The target is a small cyanobacterial protein of the TIGR03792 family. Its site, approached here by an antibody Fv, consists mainly of two helical stretches and an adjoining loop.

Target sequence: MVIEFLRIEVTAQYREQYLQLDREIWTTALAKCPGFISKEVLLNPNKPAEVILIIRWASREEWKSTSCQLLAEVEAQFALATGSIHHQIIESVEYQVIAQ

Starting Fv: VH: QVQLVQSGAEVKKPGASVKVSCKASGYTSTLLNANWMRQAPGQGLEWMGWIISVGDLKKYADKFQGRVTFTLDTSISTAYMELSRLRSDDTAVYYCARLRNTRSDFRSYWGQGTLVTVSS VL: DVVMTQSPLSLPVTLGQPASISCRSSQSLLQSDGNADLHWYLQKPGQSPQLLIYKVSNRASGVPDRFSGSGSGTDFTLKISRVEAEDVGVYYCMQLQLGVFTFGQGTKLEIK

Backbone model:
């Protein structure tokens, strides 16, 4: 199991609307991808312009095999729905999960 | 190479409904989006709302809330707009458009328009 | 709700002369990266609208370089350096914010 960690900068005033659209569009699309397990959203109360996404994948191979054409279209539809809400991935990290 | 072809002109009486279709061709994805606009004779463009296939998400402009319904049939790459309780001031050309907005780019593809005439 | 106001609404221009169209938004369209989702369309007589300028200043594919866009915040301008007969039509600015699209009223450009 691998974790995709994303740190996203988003305009604080519109963060709630951004997250609603992210759930309805990105989470819906990812749930159809092979190997997708879950997606969690973390908010730091002292950082109102930040969103952390934790995406769990069954394997790196399944995560990397997701159709690039599908993801590009999902991104385009997400950009249409969010309009001009500033949002940017400022950190993207892969973690391997090891049993305890 | 994306082309949007809309259904033909319609004449309706006040109180009726109209459903305009918009079929995309030259496109291989099962995902759709459609924006709907209208233009009354001699008037400017008016945005009515949009629909996207991912998440079944819709947005209606406030003016049309309660009278307009957007649907998609992704199996035939077709978007629909239905406007109910028609009035004479709903006479307009209705446009569908597929928009693509990214951080650095913006593209738009428009249908040919569908004239809807509402008269008694 | 964002309101887009264009001026002038009617623009008679002598062929070969410059033209300028103003678009003002009721709210700042400035994004934190300095960009804005402010676009310009031309609707030629009897045709569907066509994109001219996107994201303030970028010419769409096939648009001649005599068209240029500028502006920031609430004030935006479309310029045509030398008007040609094929430029006749109605020009619209359009903004996109929070999934809401708003057109200006349109500017009818005519050759006088």
């Amino acid at each position: 199991m691998v974790i995709e960690f994303l740190r996203i900068e988003v305009t604080a005033q519109y963060r709630e609307q951004y997250l609603q659209l992210d759930r309805e569009i990105w989470t819906t699309a990812l749930a159809k991808c092979p190997g997708f397990i879950s997606k969690e959203v973390l908010l730091n109360p002292n950082k109102p312009a930040e969103v952390i996404l934790i995406i769990r994948w069954a394997s790196r191979e399944e995560w990397k095999s997701t159709s690039c054409q599908l993801l590009a279209e999902v991104e385009a539809q997400f950009a249409l729905a969010t309009g001009s809400i500033h949002h940017q991935i400022i950190e993207s990290v892969e973690y391997q999960v090891i049993a305890q | 190479q994306v082309q949007l072809v809309q259904s033909g002109a319609e004449v309706k009486k006040p109180g009726a409904s109209v459903k305009v279709s918009c079929k995309a061709s030259g496109y291989t994805s099962t995902l759709l989006n459609a924006n709907w606009m209208r233009q009354a004779p001699g008037q400017g463009l008016e945005w009515m709302g949009w629909i996207i296939s991912v998440g079944d998400l819709k947005k209606y402009a406030d003016k049309f809330q309660g009278r307009v319904t957007f649907t998609l049939d992704t199996s035939i790459s077709t978007a629909y707009m239905e406007l109910s309780r028609l009035r004479s001031d709903d006479t307009a050309v209705y446009y569908c458009a597929r928009l693509r907005n990214t951080r650095s780019d913006f593209r738009s593809y428009w249908g040919q328009g569908t004239l809807v005439t509402v008269s008694s | 709700d964002v309101v887009m106001t264009q001026s002038p609404l009617s623009l008679p221009v002598t062929l070969g002369q410059p033209a300028s169209i103003s678009c003002r938004s009721s709210q700042s369209l400035l994004q934190s990266d300095g960009n804005a989702d402010l676009h310009w369309y031309l609707q030629k007589p009897g045709q569907s609208p066509q994109l001219l300028i996107y994201k303030v200043s970028n010419r769409a594919s096939g648009v001649p370089d005599r068209f240029s866009g500028s502006g920031s915040g609430t004030d935006f301008t479309l310029k045509i350096s030398r008007v040609e007969a094929e430029d006749v039509g109605v020009y619209y600015c359009m903004q996109l914010q929070l999934g809401v699209f708003t057109f200006g009223q349109g500017t009818k450009l005519e050759i006088k």

Binder residues carry H: or L: for the heavy or light chain, numbered sequentially along each; target residues have no prefix. Every structure and binding effect below came from a predictive model's assessment of the interface, not from measurement.

## Mutant 1

The edits were N to M at position H:33 and W to V at H:50, whose original residues rested against L80 and A81, respectively. The pair was predicted to be very harmful. No reliable binding mode emerged, possibly because valine could not fill the space tryptophan left.

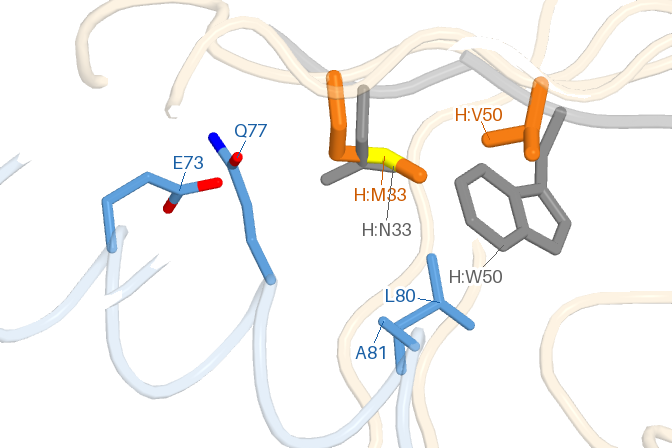
The H:N33 to M and H:W50 to V edits near L80 and A81, with old side chains gray, new ones orange and target residues blue. Only one of the repeated predictions is pictured each time, with dashes for its possible hydrogen bonds; the description keeps to bonds found in a majority of the models.

## Mutant 2

I to S at position H:52 came with L to F at H:99. The isoleucine had touched I25, Q77 and L80, while the leucine only grazed L80. Expected to be a stronger binder than the start, this became the current lead.

H:S52 hydrogen-bonded to Q77, H:F99 lay against L80, and H:R100 gained a salt bridge to E73, although two CDR-H1 hydrogen bonds disappeared. Pairing a hydroxyl with the glutamine amide, or an aromatic ring with leucine, could explain the gain.

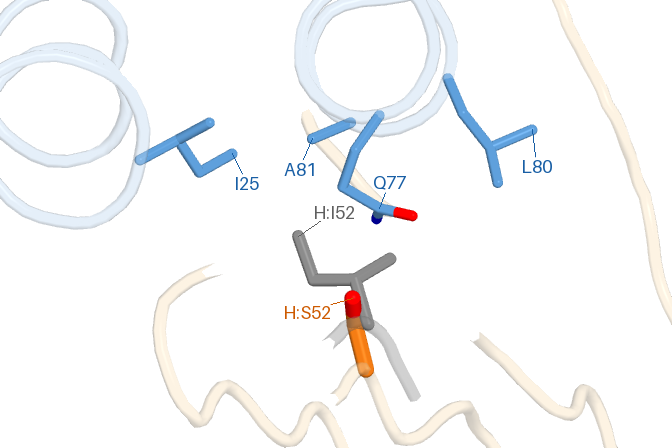
The H:I52 to S edit beside I25, Q77 and L80.

## Mutant 3

This combined S to L at position H:52, N to I at H:101, Q to Y at L:31 and Q to L at L:97. The old residues had hydrogen-bonded to Q77 and the backbones of A79, G83 and S84, respectively. The set was predicted to be helpful and was carried forward.

H:L52 packed against Q77, H:I101 against A79 and L80, and L:L97 against S84; L:Y31 merely brushed H86. Neighboring H:S53 now hydrogen-bonded to Q77, which, with the added nonpolar surface, probably offset the lost bonds.

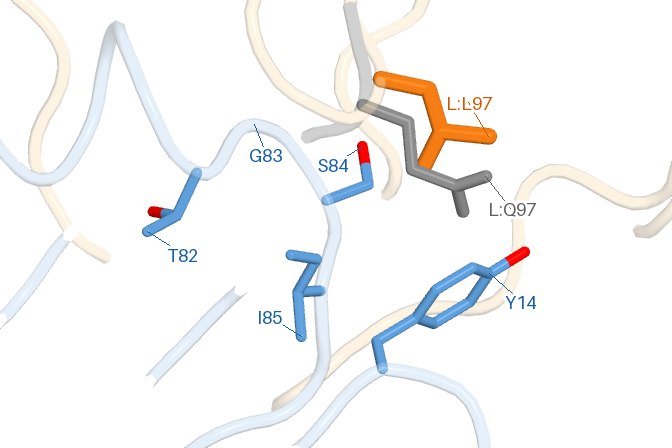
The L:Q97 to L edit beside S84 and I85.

## Mutant 4

Next came Y to M at position H:27, N to I at H:35, G to H at H:55 and L to S at L:30. H:Y27 had no persistent contact; the others skimmed L80, T28 and S84, respectively. A weaker binder was expected. H:I35 and H:H55 packed more closely against L80 and T28, so the contacts offered no clear explanation.

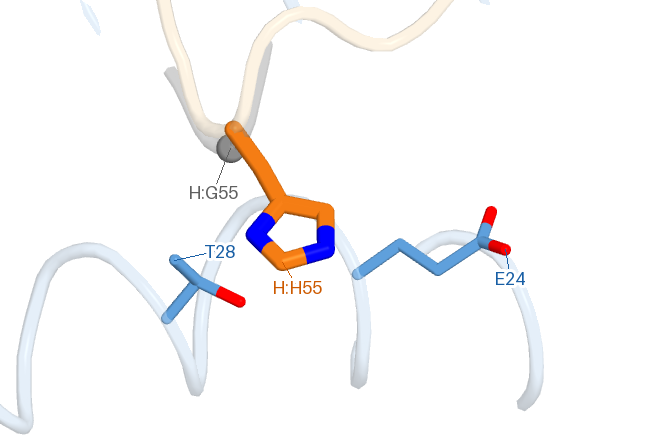
The H:G55 to H edit near E24 and T28.

## Mutant 5

G to S at position H:55, Q to I at L:27 and Y to H at L:31 replaced residues that grazed T28, Y14 and H86. They accompanied G to Y at L:99, whose backbone hydrogen-bonded to that of A81. The prediction was a much weaker binder.

L:Y99 kept that bond and reached L21, but H:W50 lost L80 and H:V54 lost I25 and T28. The added bulk may have pushed CDR-H2 away.

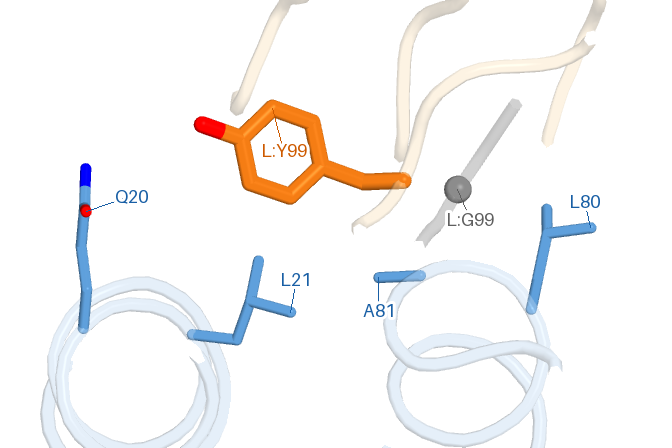
The L:G99 to Y edit near L21 and A81.

## Mutant 6

The edits were L to V at position H:31, R to H at H:100 and L to I at L:96. H:L31 lacked a stable contact, H:R100 paired with E73, and L:L96 touched L80, G83 and S84. Together they were predicted to be harmful.

H:V31 reached E73 and Q77, but perhaps not enough to repay the lost H:100 salt bridge and L:96 packing against L80.

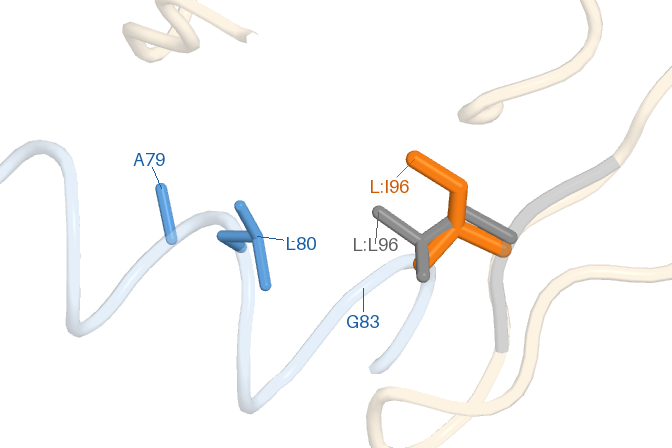
The L:L96 to I edit beside L80 and G83.

## Mutant 7

W to Y at position H:50, F to Y at H:99, I to L at H:101 and G to K at L:99 all altered residues facing A79, L80 or A81. This was expected to be a far weaker binder. The model found no convincing complex, suggesting that this nonpolar patch tolerated added hydroxyls or charge poorly.

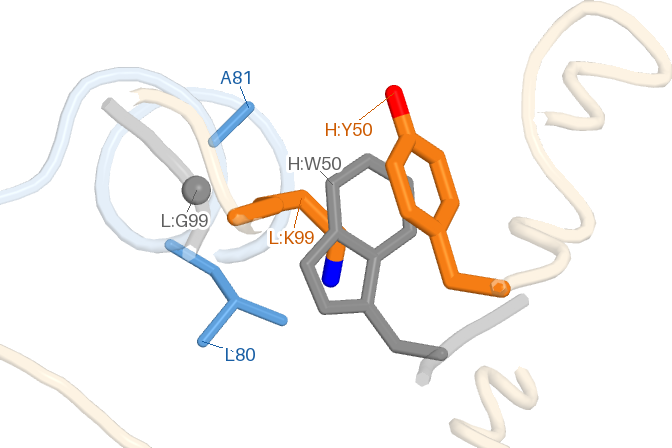
The L:G99 to K and H:W50 to Y edits around L80 and A81.

## Mutant 8

V to W at position H:54 joined F to Y at H:99 and L to D at L:98. The valine had contacted I25, T28 and Q77, the phenylalanine grazed L80, and the leucine covered Y14 and I85. These edits were predicted to be severely harmful. The Fv could not be placed reliably, perhaps because tryptophan was too large or aspartate too polar.

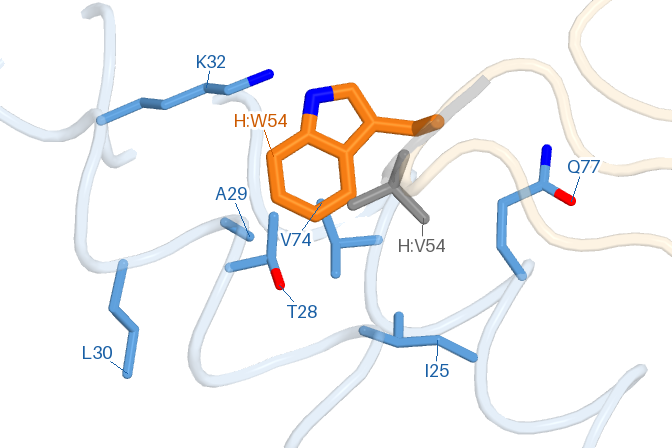
The H:V54 to W edit among I25, T28 and Q77.

## Mutant 9

This mutant carried L to N at position H:31, L to D at H:52, L to H at H:57 and L to P at L:96. H:L31 had no lasting contact, H:L52 met Q77, H:L57 met E24 and I25, and L:L96 met L80, G83 and S84. Much weaker binding was expected. No dependable arrangement remained, plausibly because three interface leucines were lost at once.

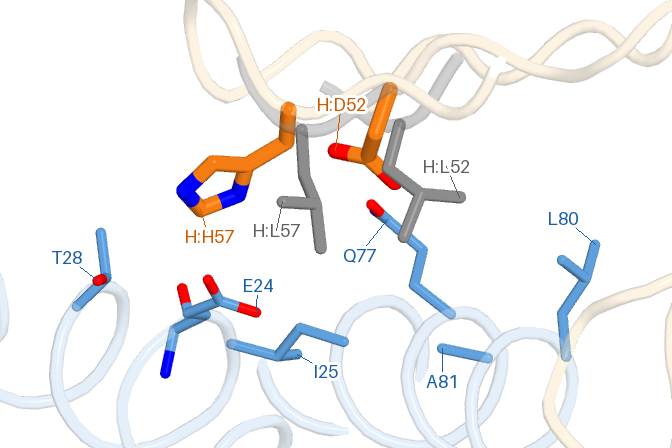
The H:L52 to D and H:L57 to H edits near E24, I25 and Q77, laid onto the earlier design's pose.

## Mutant 10

N to Q at position H:33, R to W at H:98 and R to T at H:103 came together. H:R98 had formed a salt bridge with E73, H:N33 skimmed Q77 and L80, and H:R103 skimmed Q88. The set was predicted to be harmless but no improvement, and was not kept. The salt bridge vanished, suggesting it was dispensable.

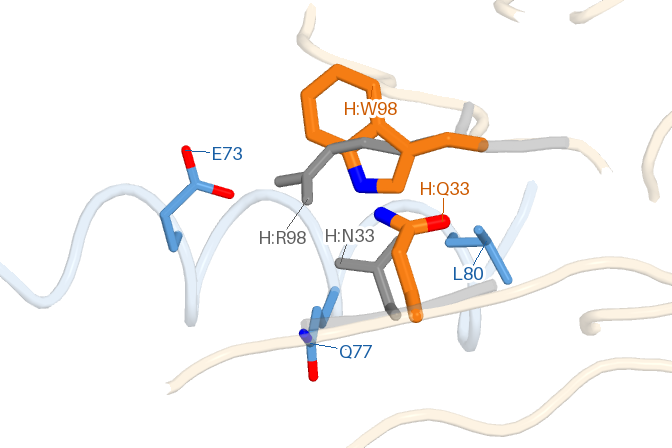
The H:N33 to Q and H:R98 to W edits near E73, Q77 and L80.

## Mutant 11

S to L at position L:32 replaced a residue touching H86, and G to N at L:99 replaced the backbone partner of A81. The pair was predicted to be very harmful. No trustworthy complex formed; crowding at the former glycine was one possible cause.

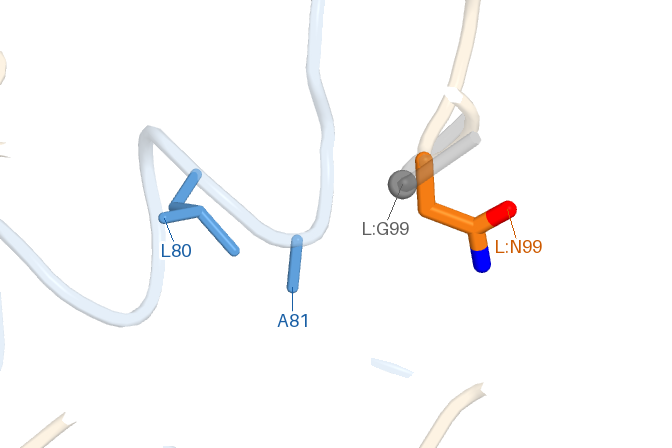
The L:G99 to N edit beside L80 and A81.

## Mutant 12

The edits were K to T at position H:58, R to W at H:100 and R to K at H:103. H:K58 had no regular partner, H:R100 formed a salt bridge with E73, and H:R103 brushed Q88. This was expected to be a stronger binder and became the current lead.

H:W100 lay across A72 and A76, and H:N33 regained L80, while both salt bridges to E73 disappeared. Alanines leave room on a helix for a broad ring, which may explain the gain, though that edit was not tested alone.

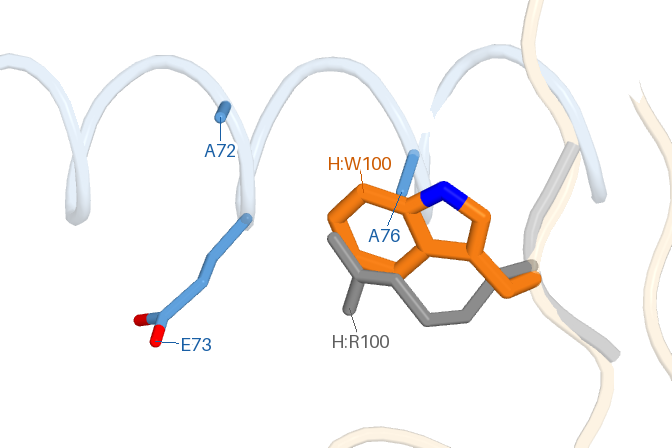
The H:R100 to W edit beside A72, E73 and A76.

## Mutant 13

Here the edits were L to G at position H:32, L to D at H:52, L to H at H:57 and L to I at L:96. The heavy-chain leucines had together covered E24, I25, E73 and Q77, and L:L96 touched L80, G83 and S84. A far weaker binder was expected. The docking became uncertain, probably reflecting lost nonpolar packing, particularly around I25.

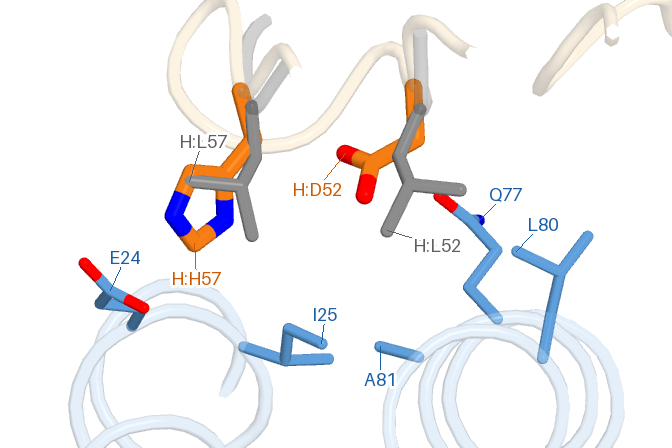
The H:L52 to D and H:L57 to H edits, superimposed on the earlier design's pose beside E24, I25 and Q77.

## Mutant 14

L to V at position H:52 shortened a residue touching I25 and Q77, while G to L at H:55 enlarged one grazing T28. The combination was predicted to be highly harmful. No credible pose emerged; valine may have lacked reach, or the loop may have needed glycine's flexibility.

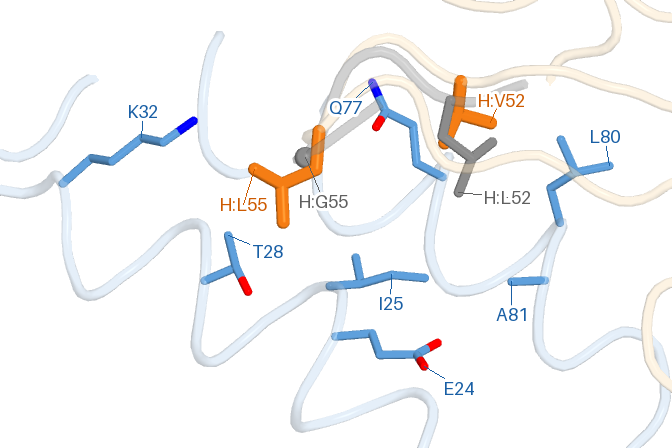
The H:L52 to V and H:G55 to L edits near I25, T28 and Q77.

## Mutant 15

F to Y at position H:99 and G to L at L:99 changed the partners of L80 and the A81 backbone, respectively. The result was expected to be a much weaker binder.

L:L99 touched L21, A81 and T82 but lost the backbone bond, and H:Y99, H:W50 and L:L96 all loosened from L80. Disrupting that enclosure probably outweighed the new contacts.

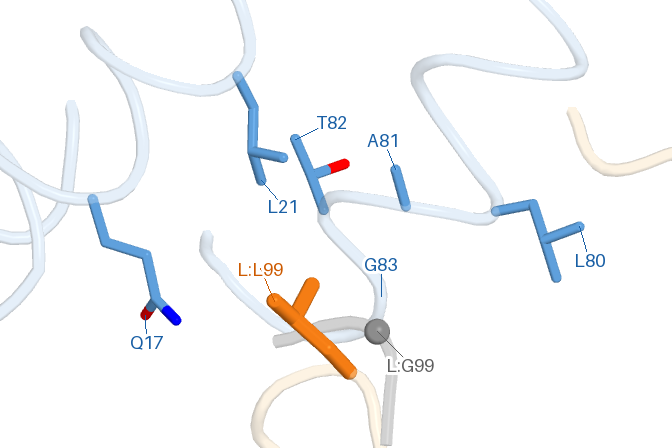
The L:G99 to L edit among L21, A81 and T82.

## Mutant 16

W to F at position H:100 accompanied D to Y at L:37 and L to Q at L:98. The tryptophan had covered A72 and A76, the aspartate skimmed G83 and S84, and the leucine touched Y14, Q17 and I85. The set was predicted to be very harmful.

H:F100 retained both alanines, L:Y37 met S84, and L:Q98 kept Y14 and I85 while hydrogen-bonding to Q17. These contacts left the large drop unexplained.

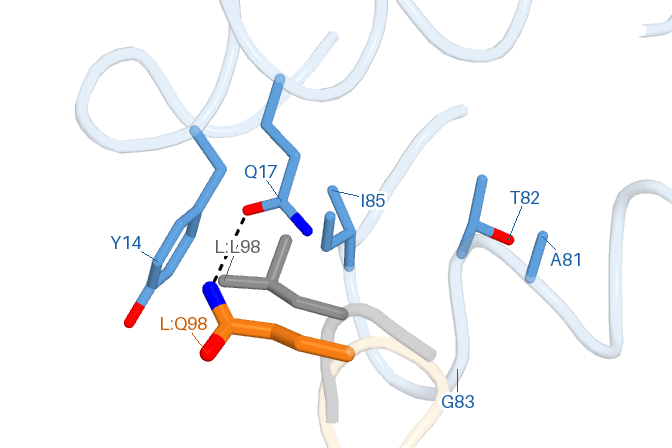
The L:L98 to Q edit beside Y14, Q17 and I85.

## Mutant 17

The edits were L to R at position H:57, Y to E at L:31 and D to N at L:37. H:L57 had rested on E24 and I25, L:Y31 on S84, and L:D37 lightly on G83 and S84. This was expected to be a far weaker binder.

H:R57 formed a salt bridge with E24 and L:N37 hydrogen-bonded to S84. However, H:R57 and H:L52 lost I25 and L:E31 disengaged, suggesting that packing mattered more than the new polar bonds.

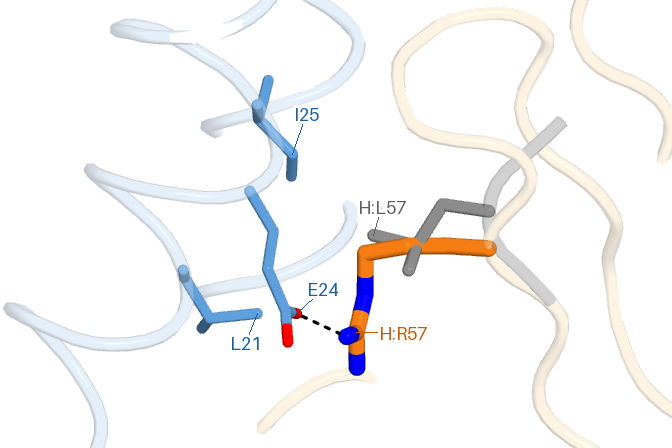
The H:L57 to R edit near L21, E24 and I25.

## Mutant 18

N to S at position L:35 and A to V at L:36 altered residues without sustained target contact. They were predicted to be harmless, with no gain, and were not kept. Neither replacement engaged the target, which probably explains the indifference.

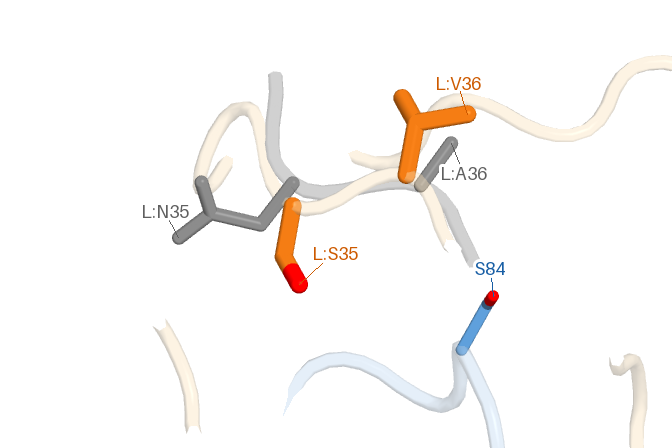
The L:N35 to S and L:A36 to V edits, shown with S84.

## The resulting design

The best design was mutant 12, which included the edits of mutants 2 and 3. It was expected to be a much stronger binder than the start, with moderate confidence in its modelled interface.

Final Fv: VH: QVQLVQSGAEVKKPGASVKVSCKASGYTSTLLNANWMRQAPGQGLEWMGWILSVGDLTKYADKFQGRVTFTLDTSISTAYMELSRLRSDDTAVYYCARFWITKSDFRSYWGQGTLVTVSS VL: DVVMTQSPLSLPVTLGQPASISCRSSQSLLYSDGNADLHWYLQKPGQSPQLLIYKVSNRASGVPDRFSGSGSGTDFTLKISRVEAEDVGVYYCMQLLLGVFTFGQGTKLEIK

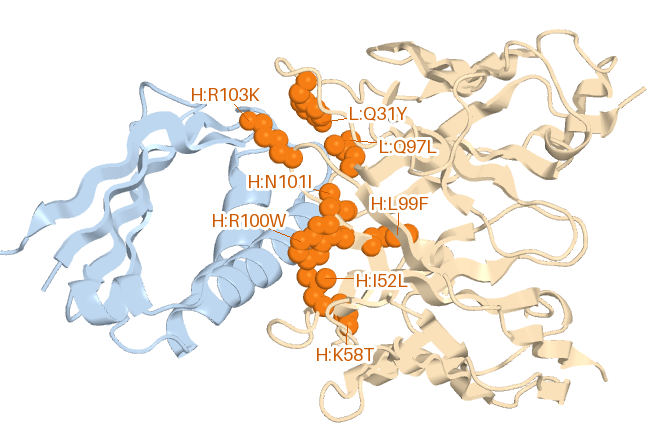
The final complex, with the target pale blue, the binder pale orange and side chains differing from the start as orange spheres.

The predictions favored a nonpolar enclosure for L80, built from H:W50, H:F99, H:I101, L:L96 and L:F101. Around it, they favored a broad aromatic ring at H:100 over A72 and A76, aliphatic side chains at H:52, H:54 and H:57 against I25, and leucine at L:98 against Y14 and I85. Hydrogen bonds to Q77, A81 and S84 came largely from the binder's backbone.

Because edits always came in groups, individual blame remains uncertain. Still, every mutant that replaced H:G55 or L:G99, put tyrosine at H:99 or aspartate at H:52, or made H:57 or L:98 polar was predicted to bind more weakly. The predictions favored keeping those glycines and not trading close nonpolar packing for salt bridges.